Substitutions in a minibinder directed at Methanohalophilus shikimate kinase

A protein surface that mixes charged and nonpolar side chains poses an awkward chemical problem. A binder gains by shielding the nonpolar groups from water, but each charge it covers loses hydration and needs a partner in return. Here the surface belongs to shikimate kinase from Methanohalophilus, and the binder is a helical protein of 73 residues. All structures and binding effects described are computed, and none has been measured.

Target sequence, possibly a single domain of the enzyme: MSITLIGMAGVGKSTLGRIIAKNLGLEFIDVDELIKKKTGSQLQAFIETHGDDGLMKTEEEVILSLKPGENYLISTGGSAIYSEKAMSYLKEWSTIVLLEDSFSHISSRIRNPNKRGLVGLKDQTLKELFLERRELYRKYADITVDLRGFSRKGDAVNGILTCLTNKKDLLVRHKP

Starting binder sequence: MTYEDVEEDAEAFFKRGDVDGLLYYFGVLSGVNAENSAIALDLAKKYAARFRASGTEDIDILEDMEAWIRENQ

Predicted starting complex, target first:
Amino acid sequence: MSITLIGMAGVGKSTLGRIIAKNLGLEFIDVDELIKKKTGSQLQAFIETHGDDGLMKTEEEVILSLKPGENYLISTGGSAIYSEKAMSYLKEWSTIVLLEDSFSHISSRIRNPNKRGLVGLKDQTLKELFLERRELYRKYADITVDLRGFSRKGDAVNGILTCLTNKKDLLVRHKP
Amino acid sequence: MTYEDVEEDAEAFFKRGDVDGLLYYFGVLSGVNAENSAIALDLAKKYAARFRASGTEDIDILEDMEAWIRENQ
């Protein structure tokens, strides 16, 4: 079973994803790191040179270049949900898991939003972006995990692992 | 997670110069179970020393990591 994590920047996709992937024996793929390797630049520098559309197109290309498989955990960029093509591709061979949190938690985690490589900040506040993206994330999500219910992020990891393990056991209970 | 799994992740954070991300990573890992907590503490000591020797620009965050280490010994 492959898993795709979606969610707003600052929600903890990469950190939670690394730990979840290791615990489930999945190969972790960070799309933002693949973009940085492909372009040779940091995401914010890439936006400054090529615009929001340039970053979104590059992310789409990176996602479409991934080979389908059953042993991956993929952490997407926060703007991946703007590409219907990329999201449809990921949905074909992975379970889309939305990590959701409050705006206050997410905004407290973003120290320098204008340096994070966040698509859309030239035209919108961070709050406006959060509200706009929330509906798009929910549109694509197969499973939503509400992080507001966990006082410690380690508790969220254990909760997510339990949820995914139960679904994996249901789907593969007839395998060794 | 094994010690080697965590060390591999921590090295990636270090090579990016990302002390903030690494502190968050150790905090999350420490909350999972006692084994992960012990691994996180040990590697936090190693990487805090490496960031200090390298001269990171994120001195305040490095001080937070060093405080976290002292509180969890």

Each mutant is made from, and compared with, the best design so far, called the reference. Substitutions are always in the binder. The first reference is the starting design, which cannot be placed on the target with confidence and so has no assignable contacts.

The first mutant changes tyrosine 25 to leucine and valine 32 to tyrosine, both in helix 2. It is predicted to bind more loosely than the reference and is set aside. Moving the aromatic ring along the helix leaves the binding mode undefined, so no contact explains the result.

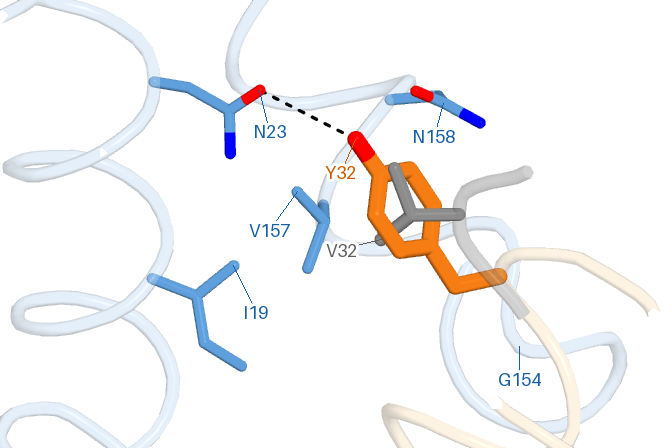
Valine 32 to tyrosine near target Ile19, Asn23, Gly154, Val157 and Asn158, with the old side chain gray, the new one orange and target residues blue. Each close-up shows one of several predicted models, with close polar atoms joined by dashes; a bond that most other predictions lack is treated as absent in the text.

The next mutant changes methionine 1 to phenylalanine at the amino terminus, aspartate 9 to asparagine in helix 1 and leucine 29 to glutamine in helix 2. Judged against the reference, its modelled hold is looser, and it is dropped. Its placement is still uncertain, and the three effects cannot be separated.

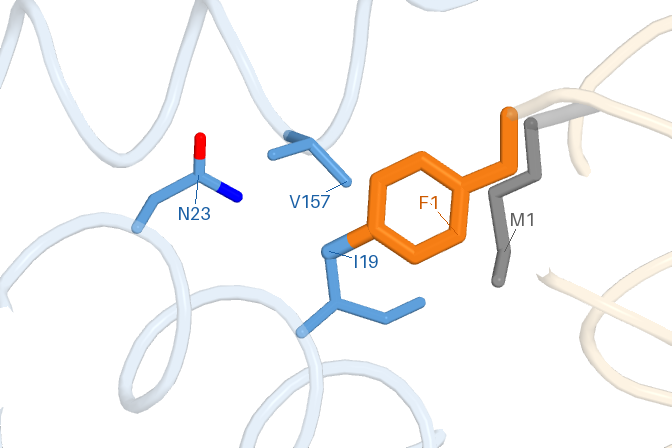
Methionine 1 to phenylalanine, with the old binder laid onto the new pose, near target Ile19, Asn23 and Val157.

Methionine 1 to tryptophan is then combined with tyrosine 24 to lysine and tyrosine 25 to asparagine, replacing adjacent rings on helix 2 with polar groups. This mutant should bind less tightly than the reference, by prediction, and is not kept. Again no reliable complex emerges to offer a reason.

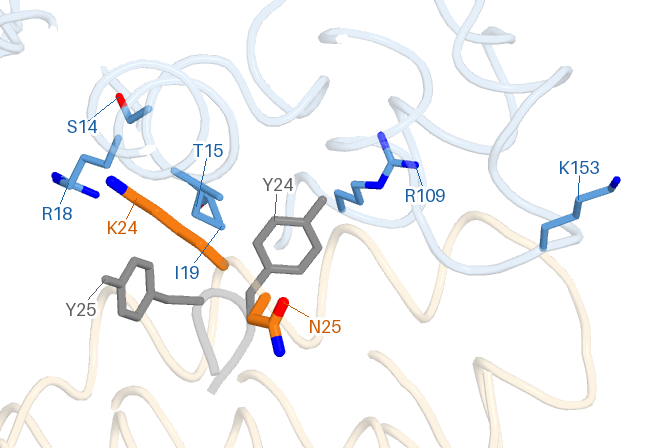
Tyrosine 24 to lysine and tyrosine 25 to asparagine, with target Ser14, Thr15, Arg18, Ile19, Arg109 and Lys153.

Tyrosine 25 to alanine, made alone, cuts one of those rings back to a methyl group. Following this substitution, the complex shows impaired predicted binding, and the starting design remains the reference. The ring appears useful, although without a settled orientation its partners cannot be named.

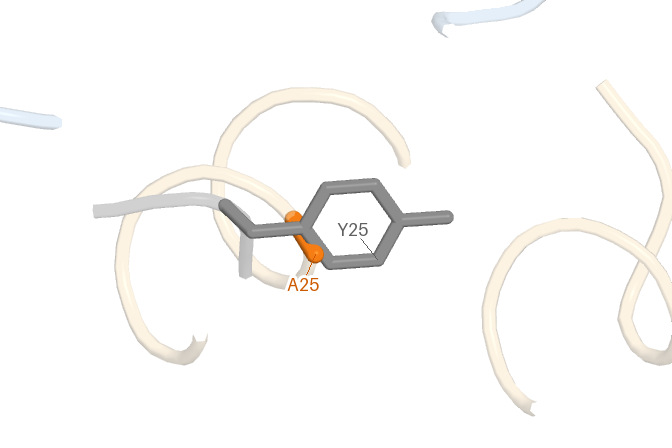
Tyrosine 25 to alanine, with the old binder laid onto the new pose and no target residue near enough to draw.

Another mutant changes glycine 31 to aspartate and valine 32 to leucine, neighbors in helix 2 with no assigned partners. It is predicted to bind far more tightly and becomes the reference. The binder now takes a defined position. Asp31 lies against target Arg152, forming a salt bridge and a backbone hydrogen bond with it, and also hydrogen bonds to the backbone of target Lys153 and Gly154. Leu32 rests on target Gly154 and Val157. A carboxylate can accept hydrogen bonds from exposed amides near the start of a helix, and leucine reaches farther than valine, so the pair plausibly forms an anchor. Their separate shares are unknown.

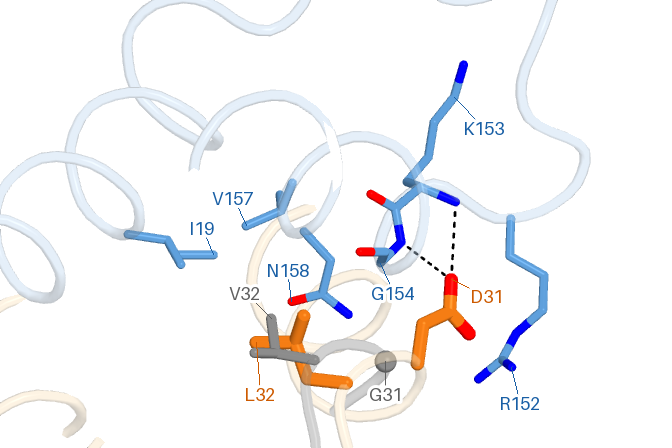
Glycine 31 to aspartate and valine 32 to leucine, with target Ile19, Arg152, Lys153, Gly154, Val157 and Asn158.

Glutamate 8 to glutamine alters a helix 1 residue that forms a salt bridge with target Lys22. The computed hold is looser than that of the reference, which stands. Gln8 only grazes Lys22, and binder Arg16 loses its hydrogen bond to target Ser14. Since the two side chains are similar in size, the missing charge is the likely cause.

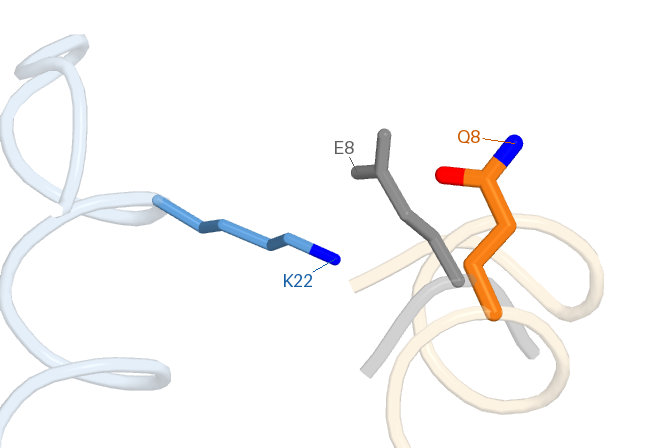
Glutamate 8 to glutamine beside target Lys22.

Aspartate 9 to proline replaces a residue that lies against target Arg18 and Lys22 and pairs with both charges. This mutant is expected to bind less tightly and is discarded. Pro9 scarcely reaches Arg18. Binder Asp5 picks up a salt bridge to Lys22, but binder Glu8 loses its own, while binder Met1 and Phe13 come away from target Ile19 and Arg18, respectively. Proline lacks both the charge and a backbone amide hydrogen, so it probably disturbs helix 1 as well.

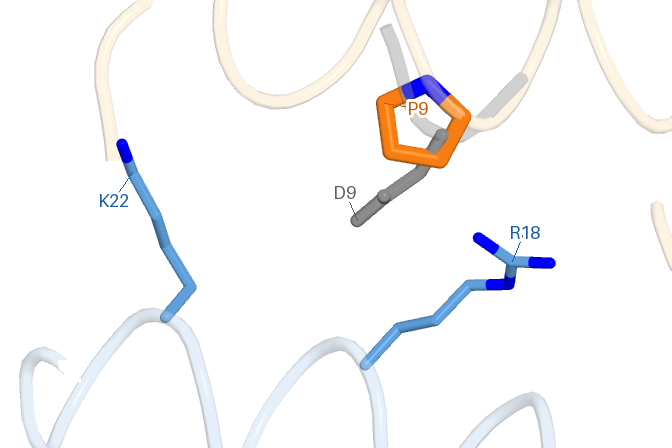
Aspartate 9 to proline beside target Arg18 and Lys22.

Aspartate 9 to glutamate lengthens the same side chain by one methylene. The modelled complex shows impaired binding, and Asp9 is retained. Glu9 pairs with target Arg18 but not Lys22. The binder also loses the contacts from Glu8, Phe13 and Arg16 to target Lys22, Arg18 and Ser14, respectively, while its Asp5 gains Lys22 and its Tyr24 gains target Leu16. Charge alone seems insufficient here, and the shorter acid may fit better with its neighbors.

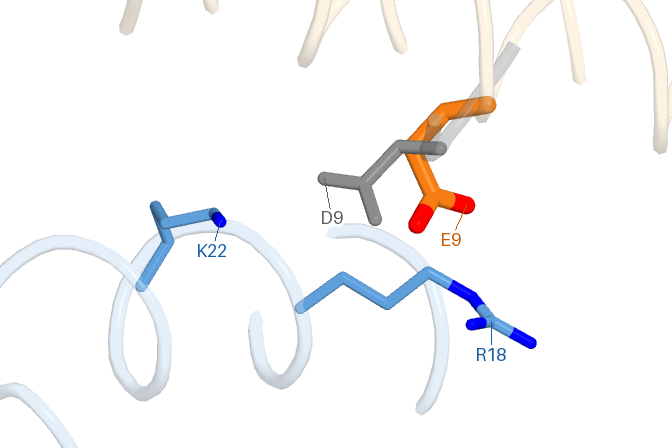
Aspartate 9 to glutamate beside target Arg18 and Lys22.

Arginine 16 to glutamine changes a helix 1 residue that hydrogen bonds to target Ser14, forms salt bridges with target Asp30 and Glu33, and sits close to target Arg18. The mutant is predicted to bind more tightly and becomes the reference. Gln16 simply rests against Glu33. Relief of repulsion from Arg18, perhaps with a lower cost of shedding water, may outweigh the lost salt bridges.

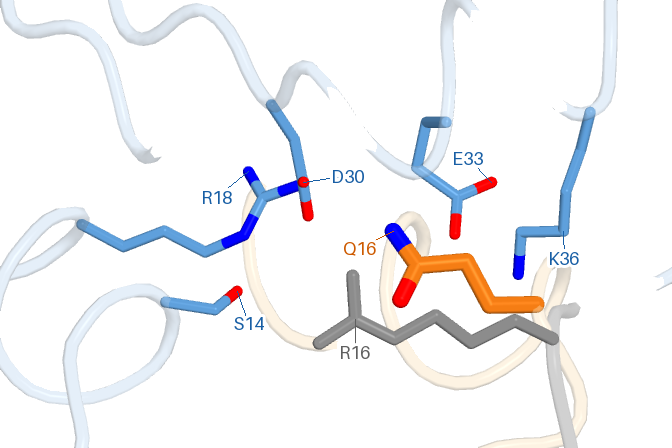
Arginine 16 to glutamine, with target Ser14, Arg18, Asp30, Glu33 and Lys36.

A triple mutant changes glutamate 8 to alanine, tyrosine 25 to histidine and valine 28 to alanine. In the reference, Glu8 pairs with target Lys22, Tyr25 covers target Thr15 and Ile19, and Val28 fits against target Leu16, Ile19 and Lys153. The predicted hold is looser, and the mutant is set aside. His25 keeps both partners and adds a hydrogen bond to the Thr15 backbone, but Ala8 has no lasting contact and Ala28 reaches only Lys153. Binder Asp9 also loses Lys22. New contacts from binder Asp5, Phe13 and Gln16 apparently fail to offset the lost charge pairs and nonpolar packing.

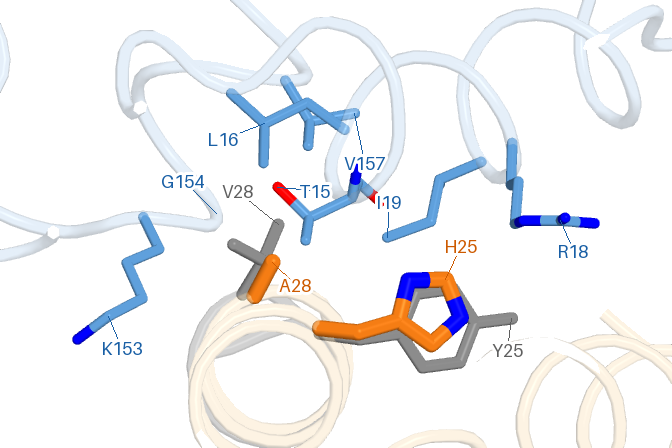
Valine 28 to alanine and tyrosine 25 to histidine, with target Thr15, Leu16, Arg18, Ile19, Lys153, Gly154 and Val157.

Phenylalanine 13 to glutamine is paired with aspartate 64 to glutamate. Phe13, in helix 1, lies on target Arg18, and Asp64, in helix 4, forms a salt bridge with target Arg111. The mutant is expected to bind less tightly and is not kept. Gln13 only brushes target Thr15, and Glu64 finds no stable partner. An aromatic face suits the flat guanidinium group of arginine, so losing it may matter, but either substitution could be responsible.

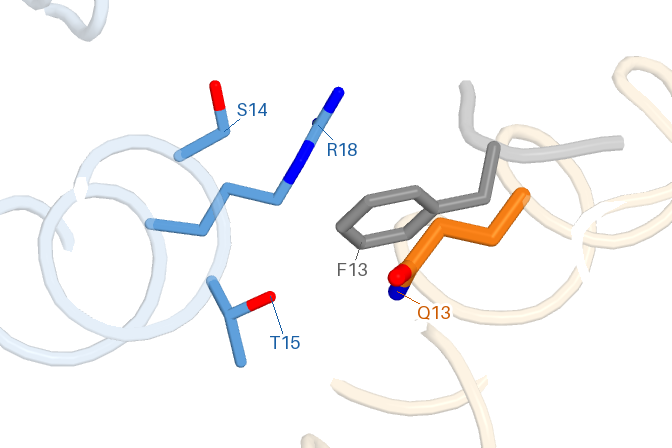
Phenylalanine 13 to glutamine, with target Ser14, Thr15 and Arg18.

Phenylalanine 13 to leucine, tyrosine 24 to phenylalanine and valine 28 to isoleucine are made together. Besides the contacts of Phe13 and Val28 already described, the reference has Tyr24 against target Thr15, Arg109 and Lys153. The complex shows impaired computed binding, and the reference is unchanged. Phe24 and Ile28 keep their partners and add target Gly12 and Thr15, respectively, whereas Leu13 hardly meets Arg18. The missing ring at 13 is one possible cause, and crowding or loss of the tyrosine hydroxyl is another.

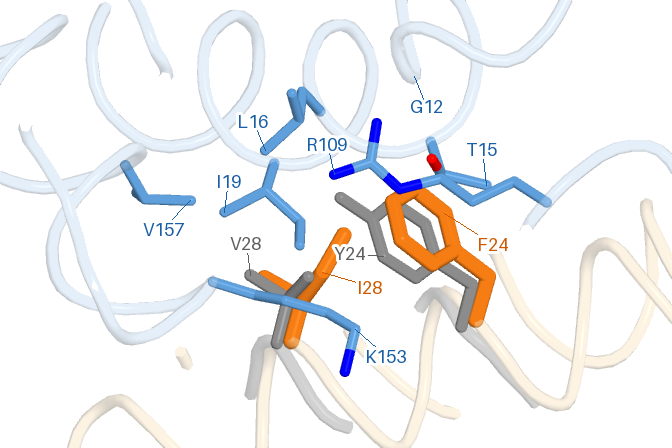
Valine 28 to isoleucine and tyrosine 24 to phenylalanine, with target Gly12, Thr15, Leu16, Ile19, Arg109, Lys153 and Val157.

Leucine 23 to phenylalanine is combined with aspartate 31 to glycine. Leu23, in helix 2, has no persistent target contact, while Asp31 engages target Arg152, Lys153 and Gly154. The mutant is predicted to bind far more loosely and is dropped. Phe23 also stays clear of the target, Gly31 only skims Gly154, and binder Asp64 loses target Arg111. Removal of the Asp31 network is the likeliest explanation, though Phe23 could affect the binder's own fold.

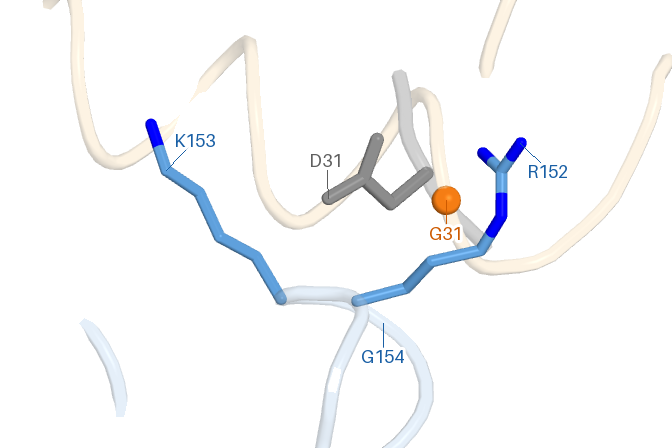
Aspartate 31 to glycine, with target Arg152, Lys153 and Gly154.

Aspartate 9 to glutamate and valine 28 to isoleucine are next joined by isoleucine 61 to tyrosine. Asp9 pairs with target Arg18 and Lys22, Val28 meets target Leu16, Ile19 and Lys153, and Ile61, in helix 4, leans on target Arg111. Against the reference, the modelled hold is far looser, and the mutant is discarded. The binder no longer has a defined position. Enlarging three contact residues at once may prevent a close fit, but no contacts remain to test this.

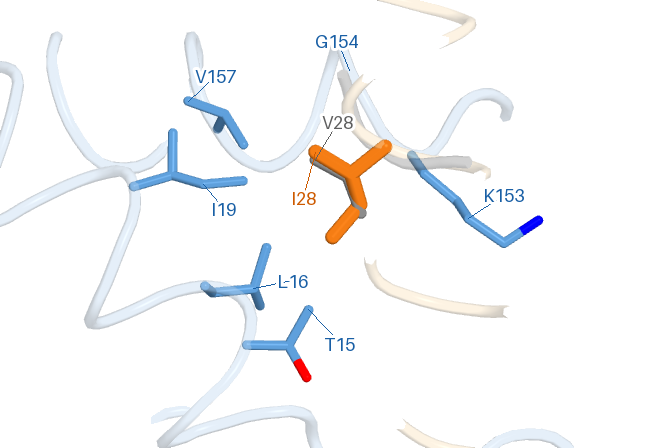
Valine 28 to isoleucine, with target Thr15, Leu16, Ile19, Lys153, Gly154 and Val157.

A further mutant changes aspartate 9 to glutamate, tyrosine 24 to glutamine and leucine 32 to isoleucine. Asp9 has the same basic partners, Tyr24 lies among target Thr15, Arg109 and Lys153, and Leu32 covers target Gly154 and Val157. Binding is expected to be far less tight, and the reference stands. Glu9 keeps both salt bridges here, but Gln24 makes only glancing contact with Thr15 and Arg109, Ile32 loses Val157, and binder Asp31 loses its backbone hydrogen bond with target Arg152. The visible damage centers on helix 2, suggesting that the ring at 24, the shape of leucine at 32, or both are important.

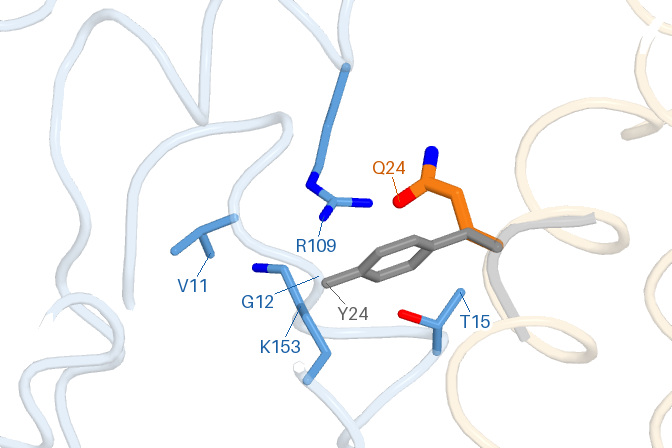
Tyrosine 24 to glutamine, with target Val11, Gly12, Thr15, Arg109 and Lys153.

Tyrosine 25 to asparagine is paired with aspartate 60 to proline. Tyr25 covers target Thr15 and Ile19, while Asp60, in helix 4, has no regular target partner. The complex shows greatly impaired predicted binding, and the mutant is not kept. Its binding mode is undefined. Asparagine offers Ile19 little nonpolar surface, and proline may distort helix 4, so either could contribute.

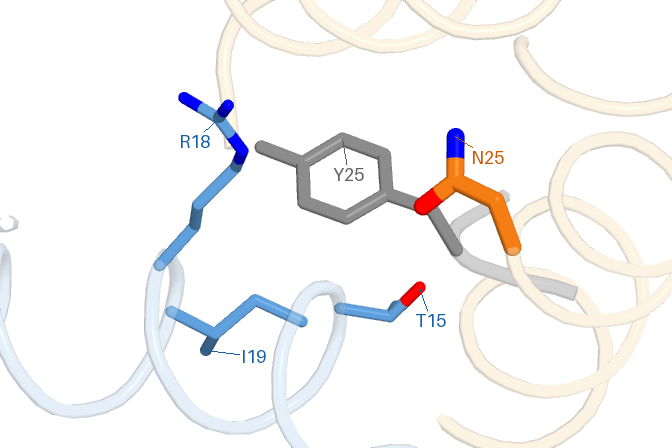
Tyrosine 25 to asparagine, with target Thr15, Arg18 and Ile19.

Glycine 27 to glutamate, alanine 38 to arginine and aspartate 64 to glutamate are made together. Gly27, in helix 2, and Ala38, in helix 3, have no lasting target contacts, and Asp64 pairs with target Arg111. The mutant is predicted to bind more tightly and becomes the reference. Glu27 lies along target Lys153 and forms a salt bridge with it, Arg38 remains off the interface, and Glu64 this time keeps Arg111. The new charge pair is a plausible source of the gain, as is replacing a glycine within a helix, but no substitution is isolated.

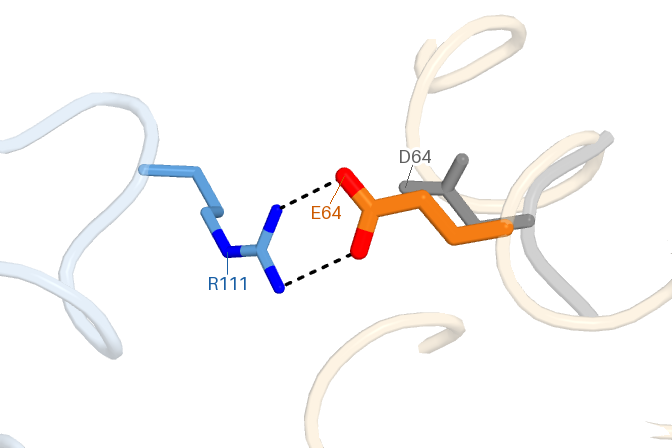
Aspartate 64 to glutamate beside target Arg111.

Asparagine 36 to leucine, in helix 3, and isoleucine 59 to lysine, in helix 4, alter residues that do not engage the target. The computed hold is neither clearly firmer nor looser, so the reference is retained. Neither new side chain finds a target partner, which fits the neutral result. Binder Gln16 gains a hydrogen bond to target Glu33 and binder Tyr24 reaches target Leu16, without evident benefit.

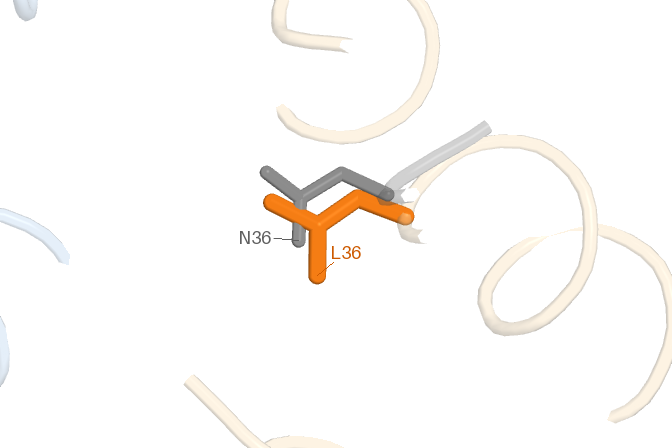
Asparagine 36 to leucine, with no target residue near enough to draw.

The best design overall carries arginine 16 to glutamine, glycine 27 to glutamate, glycine 31 to aspartate, valine 32 to leucine, alanine 38 to arginine and aspartate 64 to glutamate. It is predicted to bind far better than the starting design, through a confidently modelled interface.

Final binder sequence: MTYEDVEEDAEAFFKQGDVDGLLYYFEVLSDLNAENSRIALDLAKKYAARFRASGTEDIDILEEMEAWIRENQ

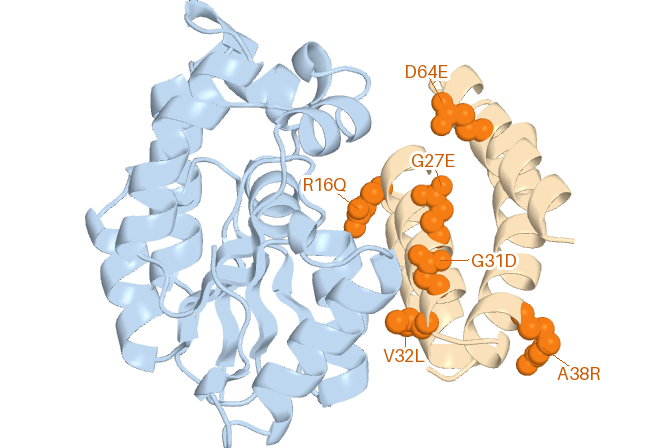
The final complex, with the target pale blue, the binder pale orange and side chains that differ from the start shown as orange spheres.

For this target, the predictions favor a nonpolar center bordered by acids that meet its lysines and arginines. Binder helix 2 supplies the center, with aromatic Tyr24 against target Thr15, Arg109 and Lys153, aromatic Tyr25 over Thr15 and Ile19, compact Val28 against Leu16, Ile19 and Lys153, and leucines at 29 and 32 on Ile19 and on Gly154 and Val157, respectively. Beside these, binder Asp31 appears to anchor the target segment from Arg152 to Gly154, and binder Glu27 pairs with Lys153.

On binder helix 1, the models prefer glutamate at 8 for target Lys22, aspartate at 9 for target Arg18 and Lys22, neutral glutamine at 16 and, less certainly, an aromatic ring at 13. Binder Asp20, Ile61 and Glu64 gather around target Arg111. The predictions disfavor arginine at 16, proline or glutamate at 9, and loss of the charge at 8. Largely on the evidence of combined substitutions, they also disfavor removing the acid at 31, putting small or polar side chains in the center, and enlarging several contact residues at once.